# Reading the interface of a minibinder with a glycine cleavage system repressor

The target is the glycine cleavage system transcriptional repressor from Nevskiaceae.

Target sequence: MSAQDSLLSISVLARARANIPLELFRAIRERGCEVEDCRIAPIGDRLAANLVVSGNWSALGRLETALPGIAQKLDLQVRFERCGPREQNPEFRPYAADVIAPQQPDLLVHLLEFFASQDVEVAEISTQKYASNYTGAEMCSVQMVLHVPVNQHPQALRESFMDLCDDLNADGMLDPIKT

Starting binder sequence: SDYRERAAEALEEFFEAAAEFVDLIAAAVENPWEFDDDILAALQRIFSTKKELEEIFEEYPDDPELDAYLELFKSGMDEFRAVVQYIVEEANNN

Folding the sequences together gives this model.
């Protein structure tokens, strides 16, 4: 017999060290909790992690009790709070956008303004800057996960997005994500 | 600082003992004669950690870190009671 599991949201910021993800997941598992969702990435010289973990009442209680000590031992900044499950909303469809452009002022602002004008929520953003191996030109790569309303006209949205990409001197792609 | 570490250790042990007690009484519904000593041992661990926590909370009543542990302890006690009640109610309905 087990009680219904609950969820805990955990946010971590630390100086980047290779062992942090493993040590964190071990501490979670040792207390009978399981990682349900996880995003870990370097941000500058820091490691940023956002997790959702599940467990029964006693497992989450043990983890919540232990997190301050784990943070001190591993030199992490940790915040945590009980949370609910991710809501399923059938009123939108997920899309992916990929943009490669020369580095330019306000690139991300222009992309965000465009999607806001189209009533499209930007759920996730990832960016990378790099230099061309041959020209040395500074480039920016942007990946986005979007929530497009089901009543939106996908072809019109794609056409407007491609026009924006032309204005930004960018290569862009906008495609639905299979669910 | 030492008393804060003692409180954290006692609270984690409380949750561990409470979970063990719950598992044992759930199993005892199926086989009541086989678990009496283990149930009593788990209950003693629960009582011991609860008493230690209460003593620490009473001795250091204005410590914000202990206030956080106290809130976890109160919530944990409420959840513990609810799970025990559920098991007892399920046993009586079967």
């Amino acid at each position: 017999m087990s009680a219904q599991d609950s969820l805990l949201s955990i946010s971590v910021l630390a100086r980047a060290r290779a062992n942090i993800p493993l040590e964190l997941f071990r501490a979670i598992r040792e207390r009978g909790c399981e990682v349900e969702d996880c995003r870990i990435a370097p941000i500058g010289d820091r490691l940023a992690a956002n997790l959702v973990v599940s467990g029964n009442w006693s497992a989450l209680g043990r983890l919540e009790t232990a997190l301050p000590g784990i943070a001190q031992k591993l030199d992490l900044q940790v915040r945590f709070e009980r949370c609910g499950p991710r809501e399923q909303n059938p009123e939108f469809r997920p899309y992916a956008a990929d943009v490669i452009a020369p580095q330019q002022p306000d690139l991300l602002v222009h992309l965000l303004e465009f999607f806001a004008s189209q009533d499209v929520e930007v759920a996730e953003i990832s960016t990378q800057k790099y230099a061309s191996n041959y020209t040395g030109a500074e480039m920016c790569s942007v990946q986005m996960v979007l929530h497009v309303p089901v009543n939106q006209h996908p072809q019109a949205l794609r056409e407007s997005f491609m026009d924006l990409c032309d204005d930004l001197n960018a290569d862009g792609m906008l495609d639905p994500i299979k669910t | 600082s030492d008393y804060r570490e003692r409180a954290a250790e006692a609270l984690e042990e409380f949750f561990e003992a409470a979970a063990e007690f719950v598992d044992l009484i759930a199993a005892a519904v199926e086989n009541p004669w086989e678990f009496d000593d283990d149930i009593l041992a788990a209950l003693q661990r629960i009582f011991s950690t609860k008493k230690e926590l209460e003593e620490i909370f009473e001795e250091y009543p204005d410590d914000p870190e202990l206030d956080a542990y106290l809130e976890l302890f109160k919530s944990g006690m409420d959840e513990f009671r609810a799970v025990v009640q559920y098991i007892v109610e399920e046993a009586n309905n079967n």

All structures and binding changes here come from a computational model that assesses predicted interfaces, not from measurements.

## Around target W57, T65 and Q4

The first design makes the replacement F80L in helix 3 of the binder, and predicted binding is about the same as for the starting sequence. Phenylalanine rests against the indole ring of target W57, and leucine does too. This hydrophobic contact apparently does not need an aromatic partner. The starting design remains the running best.

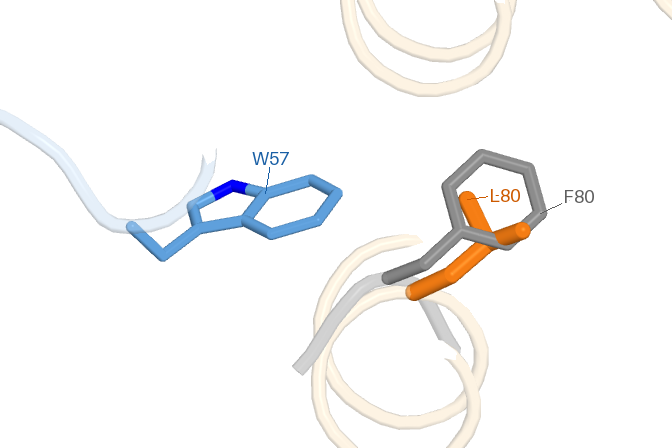
F80L beside target W57, with the old side chain in gray, the new one in orange and the target residue in blue. Each close-up shows one of several predicted models, with close polar atoms joined by dashes; some don't hold up in repeat predictions, and the text doesn't count them.

With L11M, in binder helix 1, the modelled interaction gets weaker. Both side chains lie against target T65, and the backbone of binder F15 even gains a hydrogen bond to target S58, so the contacts do not explain the decline. The more flexible methionine may cost more to hold in place than branched leucine. L11 stays.

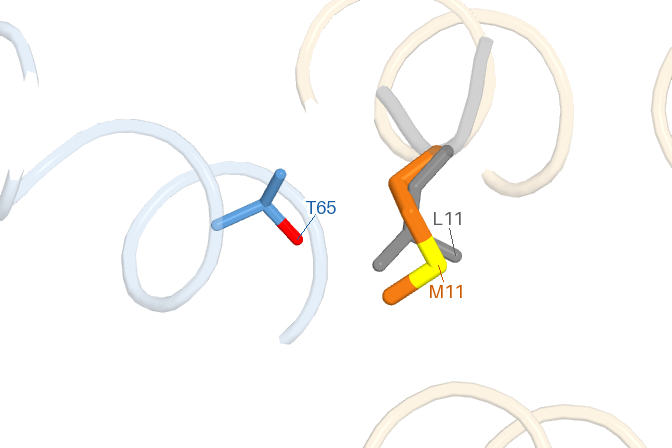
L11M shown with target T65.

Y86R, in binder helix 3, is predicted to improve binding. Tyrosine has no consistent contact with the target, while arginine just grazes Q4, in a target loop. So faint a contact is a thin explanation, though a positive charge on this acidic binder might also help at longer range. The design carrying R86 becomes the running best.

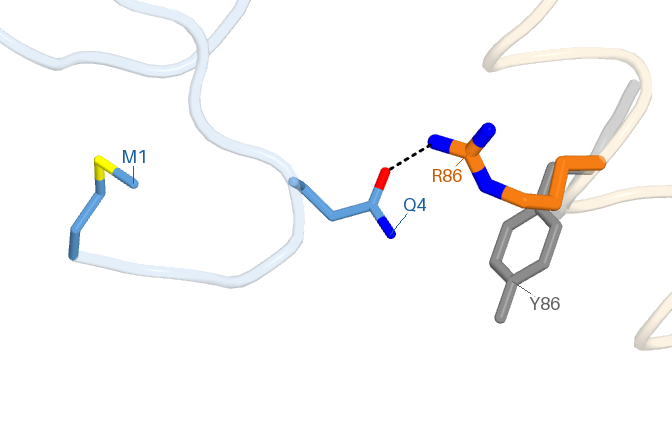
Y86R shown with target M1 and Q4.

F80G removes the side chain at binder position 80, and the design is about as likely to bind as the running best, by the model. Glycine only skims target W57, and binder V83 loses its contact with that ring as well. The bulk of binder F80 therefore seems to add little, even though it sits in the interface. The replacement is not kept.

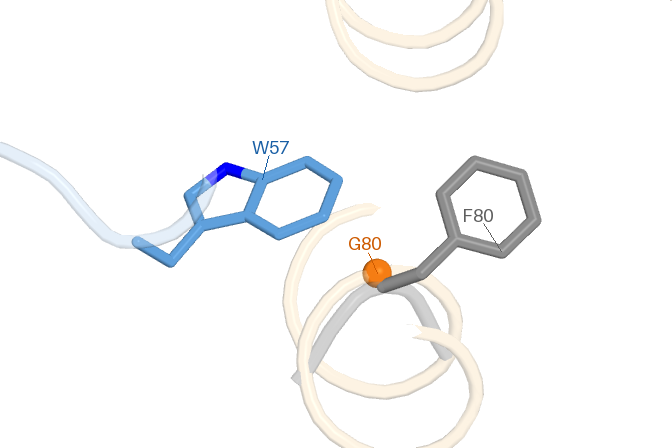
F80G shown with target W57.

## The target arginines and the stretch from T65 to P68

E12D shortens an acidic side chain in binder helix 1 and leaves predicted binding essentially unchanged. Glutamate forms a salt bridge with target R31 and touches target T65. Aspartate pairs with target R62 instead, while binder E16 loses its contact with that arginine. With both arginines within reach, one charge pair can plausibly stand in for the other. The running best keeps E12.

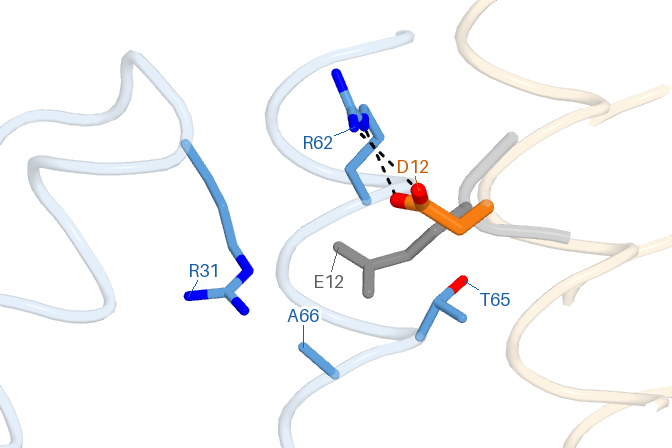
E12D shown with target R31, R62, T65 and A66.

E65Q, in binder helix 3, is predicted to stabilize the complex. The glutamate has no lasting target contact, whereas glutamine settles against target P68. A neutral amide is easier to draw out of water than a carboxylate, which may suit a place beside the nonpolar proline ring. Shedding a negative charge could also help in itself. Q65 joins R86 in the running best.

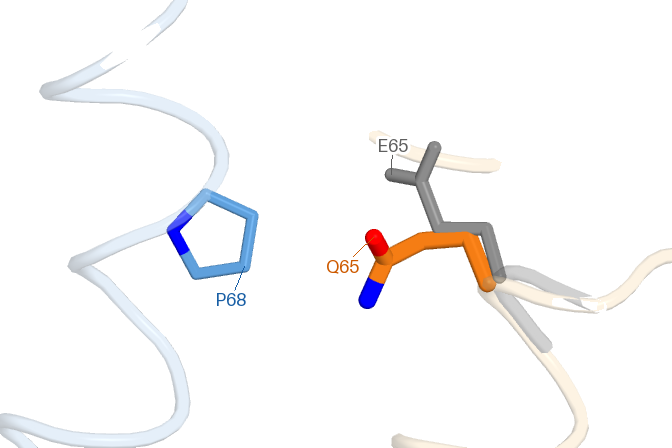
E65Q shown with target P68.

Y69F, a turn further along binder helix 3, makes little difference to the modelled interaction. Either ring leans on target T65, so the tyrosine hydroxyl seems to contribute little in this setting. Y69 is retained.

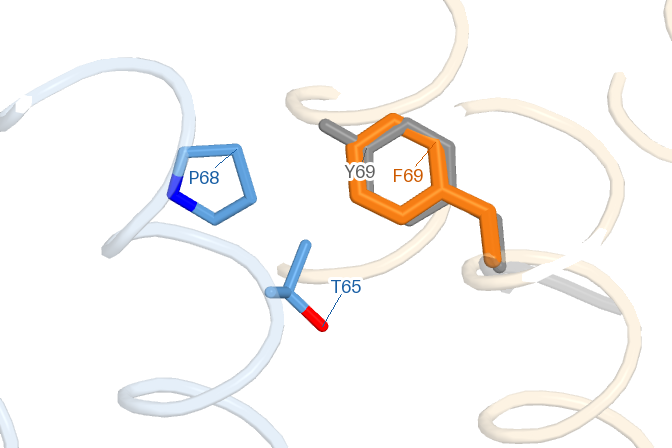
Y69F shown with target T65 and P68.

## The indole of target W57 and the surface around T65

With V83D, in binder helix 3, the modelled interaction gets stronger. Valine makes a nonpolar contact with target W57, and aspartate exchanges this for a hydrogen bond. Tryptophan is largely hydrophobic, but its ring NH is a donor that a carboxylate can accept from.

The interface also adjusts elsewhere. The backbone of binder F15 gains a hydrogen bond to target S58, binder Y69 gains one to the backbone of target T65, and binder Q65 leaves target P68. The benefit may reflect both the direct bond and this wider resettling. D83 is carried forward with Q65 and R86.

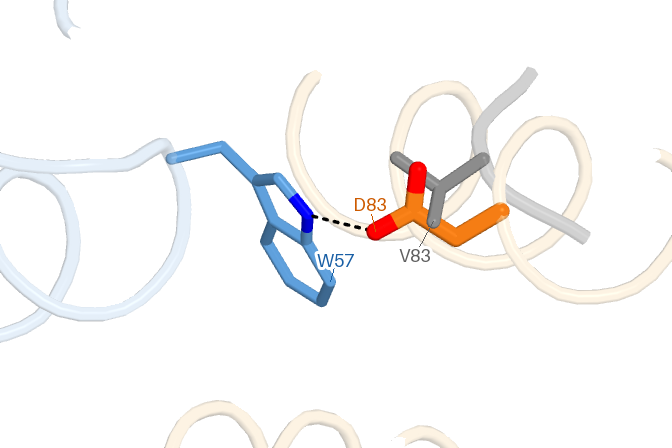
V83D shown with target W57.

A8H, in binder helix 1, makes the design far less likely to bind, by the model. Alanine only brushes target T65, while histidine presses against it. Binder Y69 loses its hydrogen bond to the T65 backbone, and binder Q65 returns to target P68. The imidazole ring is probably too bulky for this spot and shifts the binder, a reminder that closer contact need not mean a better fit. A8 stays.

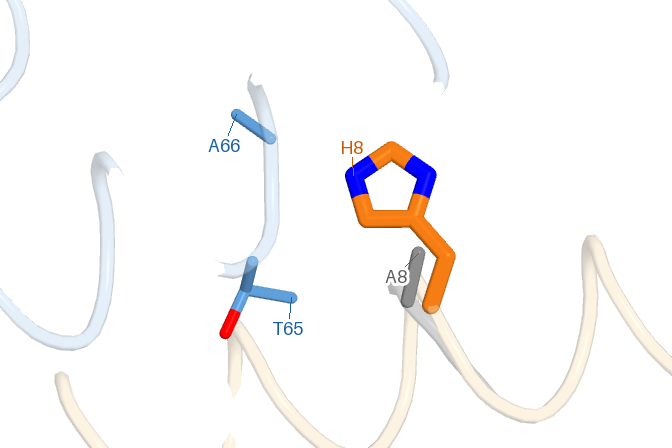
A8H shown with target T65 and A66.

Y69F is tried again, now with D83 in the binder, and the predicted stability of the complex hardly moves. This time, removing the hydroxyl costs a hydrogen bond to the backbone of target T65. The ring still lies against T65, however, and binder Q65 regains target P68. Either the bond is worth little or the restored contact offsets it. The running best keeps its tyrosine.

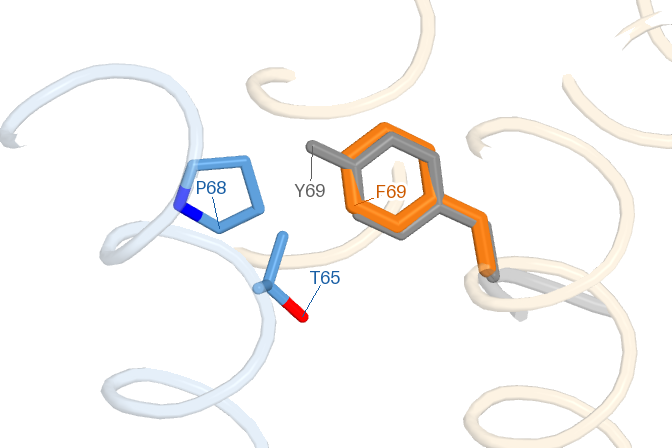
Y69F drawn alongside target T65 and P68.

## From the target arginines to W57 and G61

E12H is predicted to impair binding severely. Histidine at this helix 1 position rests against target R62, giving up glutamate's salt bridge to target R31 and its contact with target T65. The hydrogen bonds from binder F15 to target S58 and from binder Y69 to target T65 also disappear. Since aspartate is tolerated here in an earlier design, the missing negative charge is a likely cause, perhaps compounded by the shape of the ring. E12 remains.

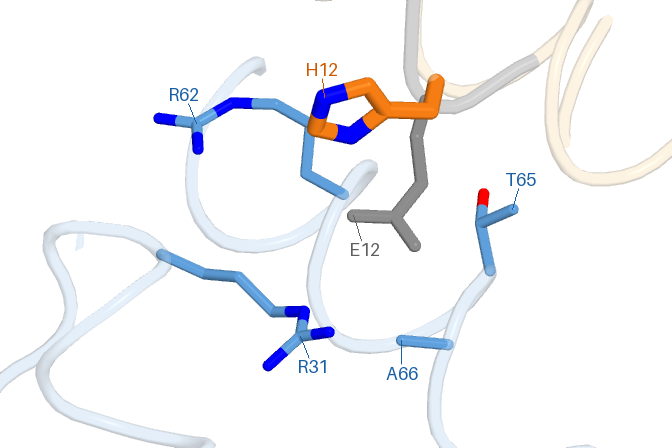
E12H shown with target R31, R62, T65 and A66.

F80L, repeated on the current running best, again leaves the modelled interaction about level. Leucine takes over phenylalanine's contact with target W57. The backbone hydrogen bond from binder F15 to target S58 is lost without a clear penalty, which cautions against blaming that bond when it vanishes in other designs. The binder keeps F80.

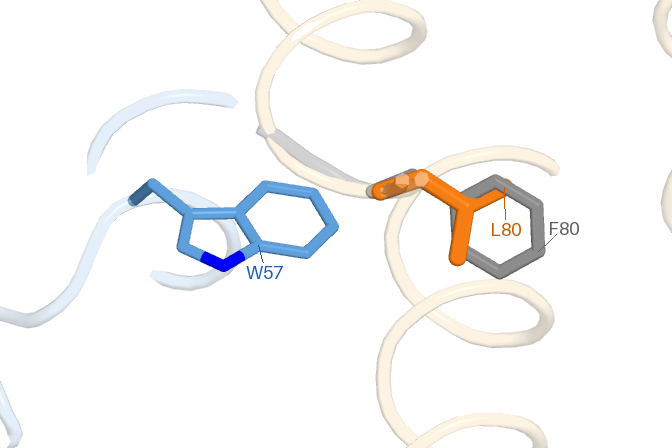
F80L drawn alongside target W57.

G76L, in binder helix 3, is predicted to destabilize the complex greatly. Glycine lies just within reach of target W57. With leucine, the model cannot place the binder reliably, so there are no new contacts to interpret. A reasonable inference is that the lack of a side chain lets the helix approach the target closely, leaving no room for leucine. G76 is retained.

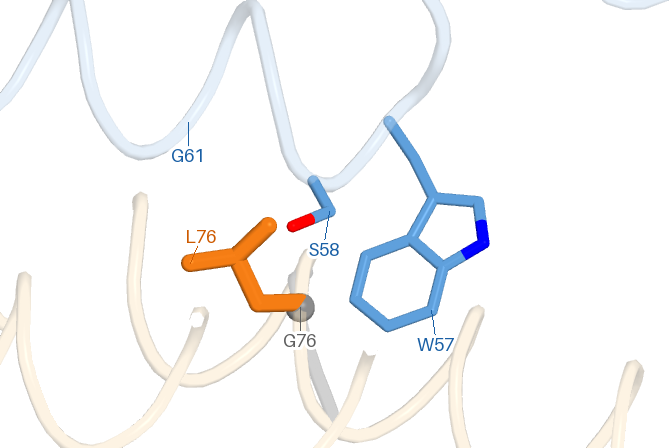
The G76L variant laid onto the earlier design's pose, shown with target W57, S58 and G61.

## Target E64, the arginines and the margins of the interface

L72M, in binder helix 3, makes the design less likely to bind, by the model. Leucine lies against target E64. Methionine keeps that contact and also reaches the target's own F80, but the hydrogen bonds from binder F15 and Y69 to the target are lost. Leucine's compact, branched shape may fit the nonpolar stem of E64 better than a longer chain does. L72 stays.

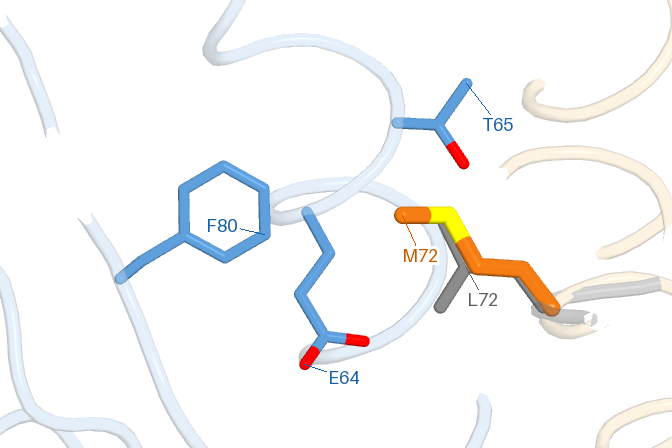
L72M shown with target E64, T65 and F80.

With E12Q in the binder, the modelled interaction gets weaker. Glutamine touches target R62 and T65 and hydrogen bonds to the R62 backbone, but it cannot form the salt bridge with target R31. Binder Y69 also loses its bond to target T65. Glutamine is nearly the same size as glutamate, so this is the clearest sign that charge matters at position 12. The replacement is dropped.

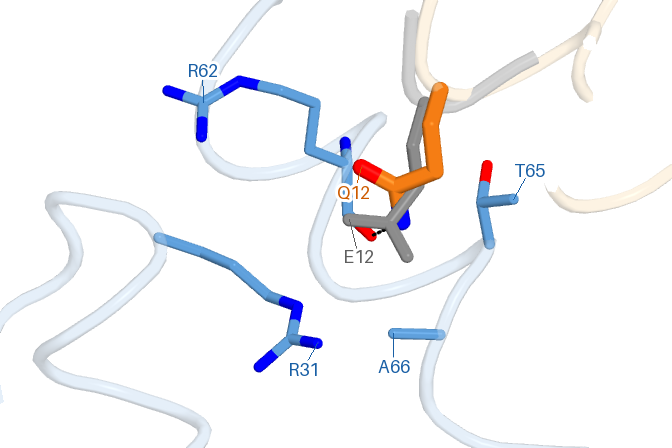
E12Q shown with target R31, R62, T65 and A66.

F35Y, in binder helix 2, has no appreciable effect on predicted binding. Neither ring makes a persistent contact with the target, which the binder meets through helices 1 and 3. The added hydroxyl presumably finds no partner there, and F35 is kept.

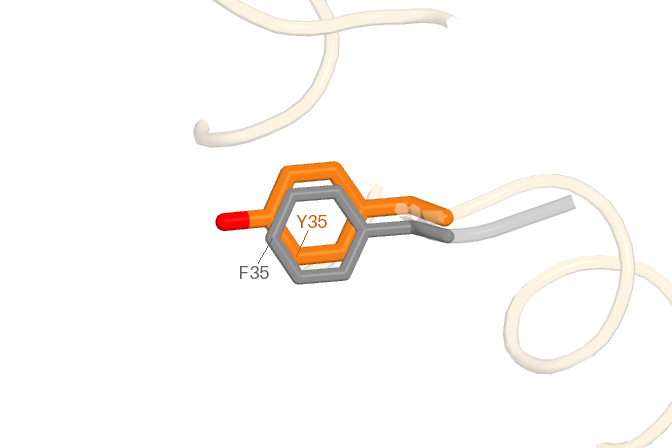
F35Y, with no target residue near enough to be drawn.

S1R, in the loop at the binder's N terminus, leaves the design about equally likely to bind, by the model. Neither serine nor arginine holds a contact with the target. Adding a positive charge is evidently not enough everywhere, which suggests that the benefit of Y86R depends on its location. S1 remains.

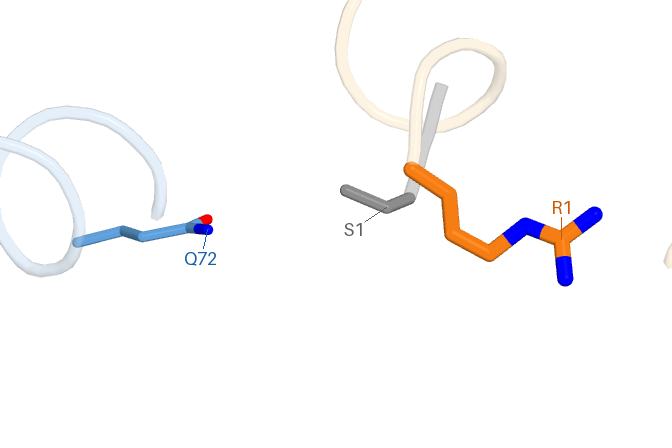
S1R shown with target Q72.

L72E is predicted to impair binding sharply. The new glutamate still touches target E64 and adds a hydrogen bond to target T65, but it brings a negative charge close to that of E64. Binder F15 and Y69 lose their hydrogen bonds to the target, while binder Q65 regains target P68. Repulsion between the carboxylates probably explains why this replacement costs more than methionine does. The running best keeps L72.

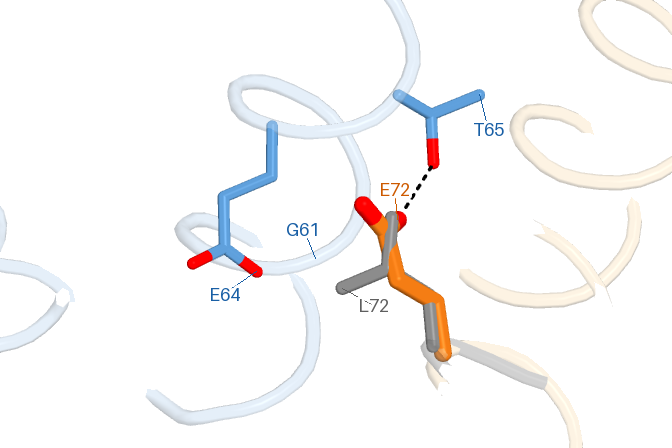
L72E shown with target G61, E64 and T65.

## The whole interface

The best design overall carries E65Q, V83D and Y86R. By the model, it is far more likely to bind than the starting design, and its interface is predicted with confidence.

Final binder sequence: SDYRERAAEALEEFFEAAAEFVDLIAAAVENPWEFDDDILAALQRIFSTKKELEEIFEEYPDDPQLDAYLELFKSGMDEFRADVQRIVEEANNN

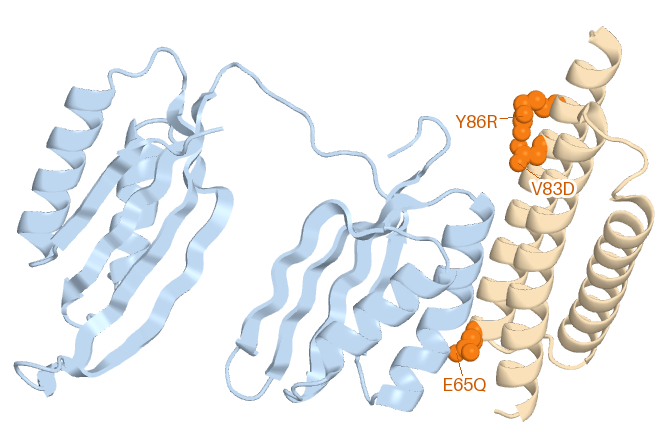
The final complex, with the target in pale blue, the binder in pale orange and the side chains that differ from the start as orange spheres.

The predictions favor a binder that lays helices 1 and 3 along the target's helical surface from W57 to P68. Target W57 is surrounded by binder F15, A18, E79, F80 and D83. Aspartate, which can accept a hydrogen bond, is preferred to valine at 83, whereas position 80 tolerates leucine and, in an earlier background, even glycine. Binder F15 also spans target S58, G61 and R62, and binder E16 touches R62. No design varies F15, E16, A18 or E79, so their roles rest on predicted contacts alone.

Elsewhere on the binder, the model prefers an acidic side chain at 12 that can pair with target R31 or R62, and leucine at 11 and 72, against target T65 and E64 respectively. Either tyrosine or phenylalanine serves at 69. At the margins, glutamine at 65 and arginine at 86 are favored, although neither holds a firm target contact in the final complex.

The predictions argue against bulky side chains in place of binder A8 and G76, against losing the negative charge at 12, against methionine at 11 or 72, and against an acid at 72, where it would face target E64.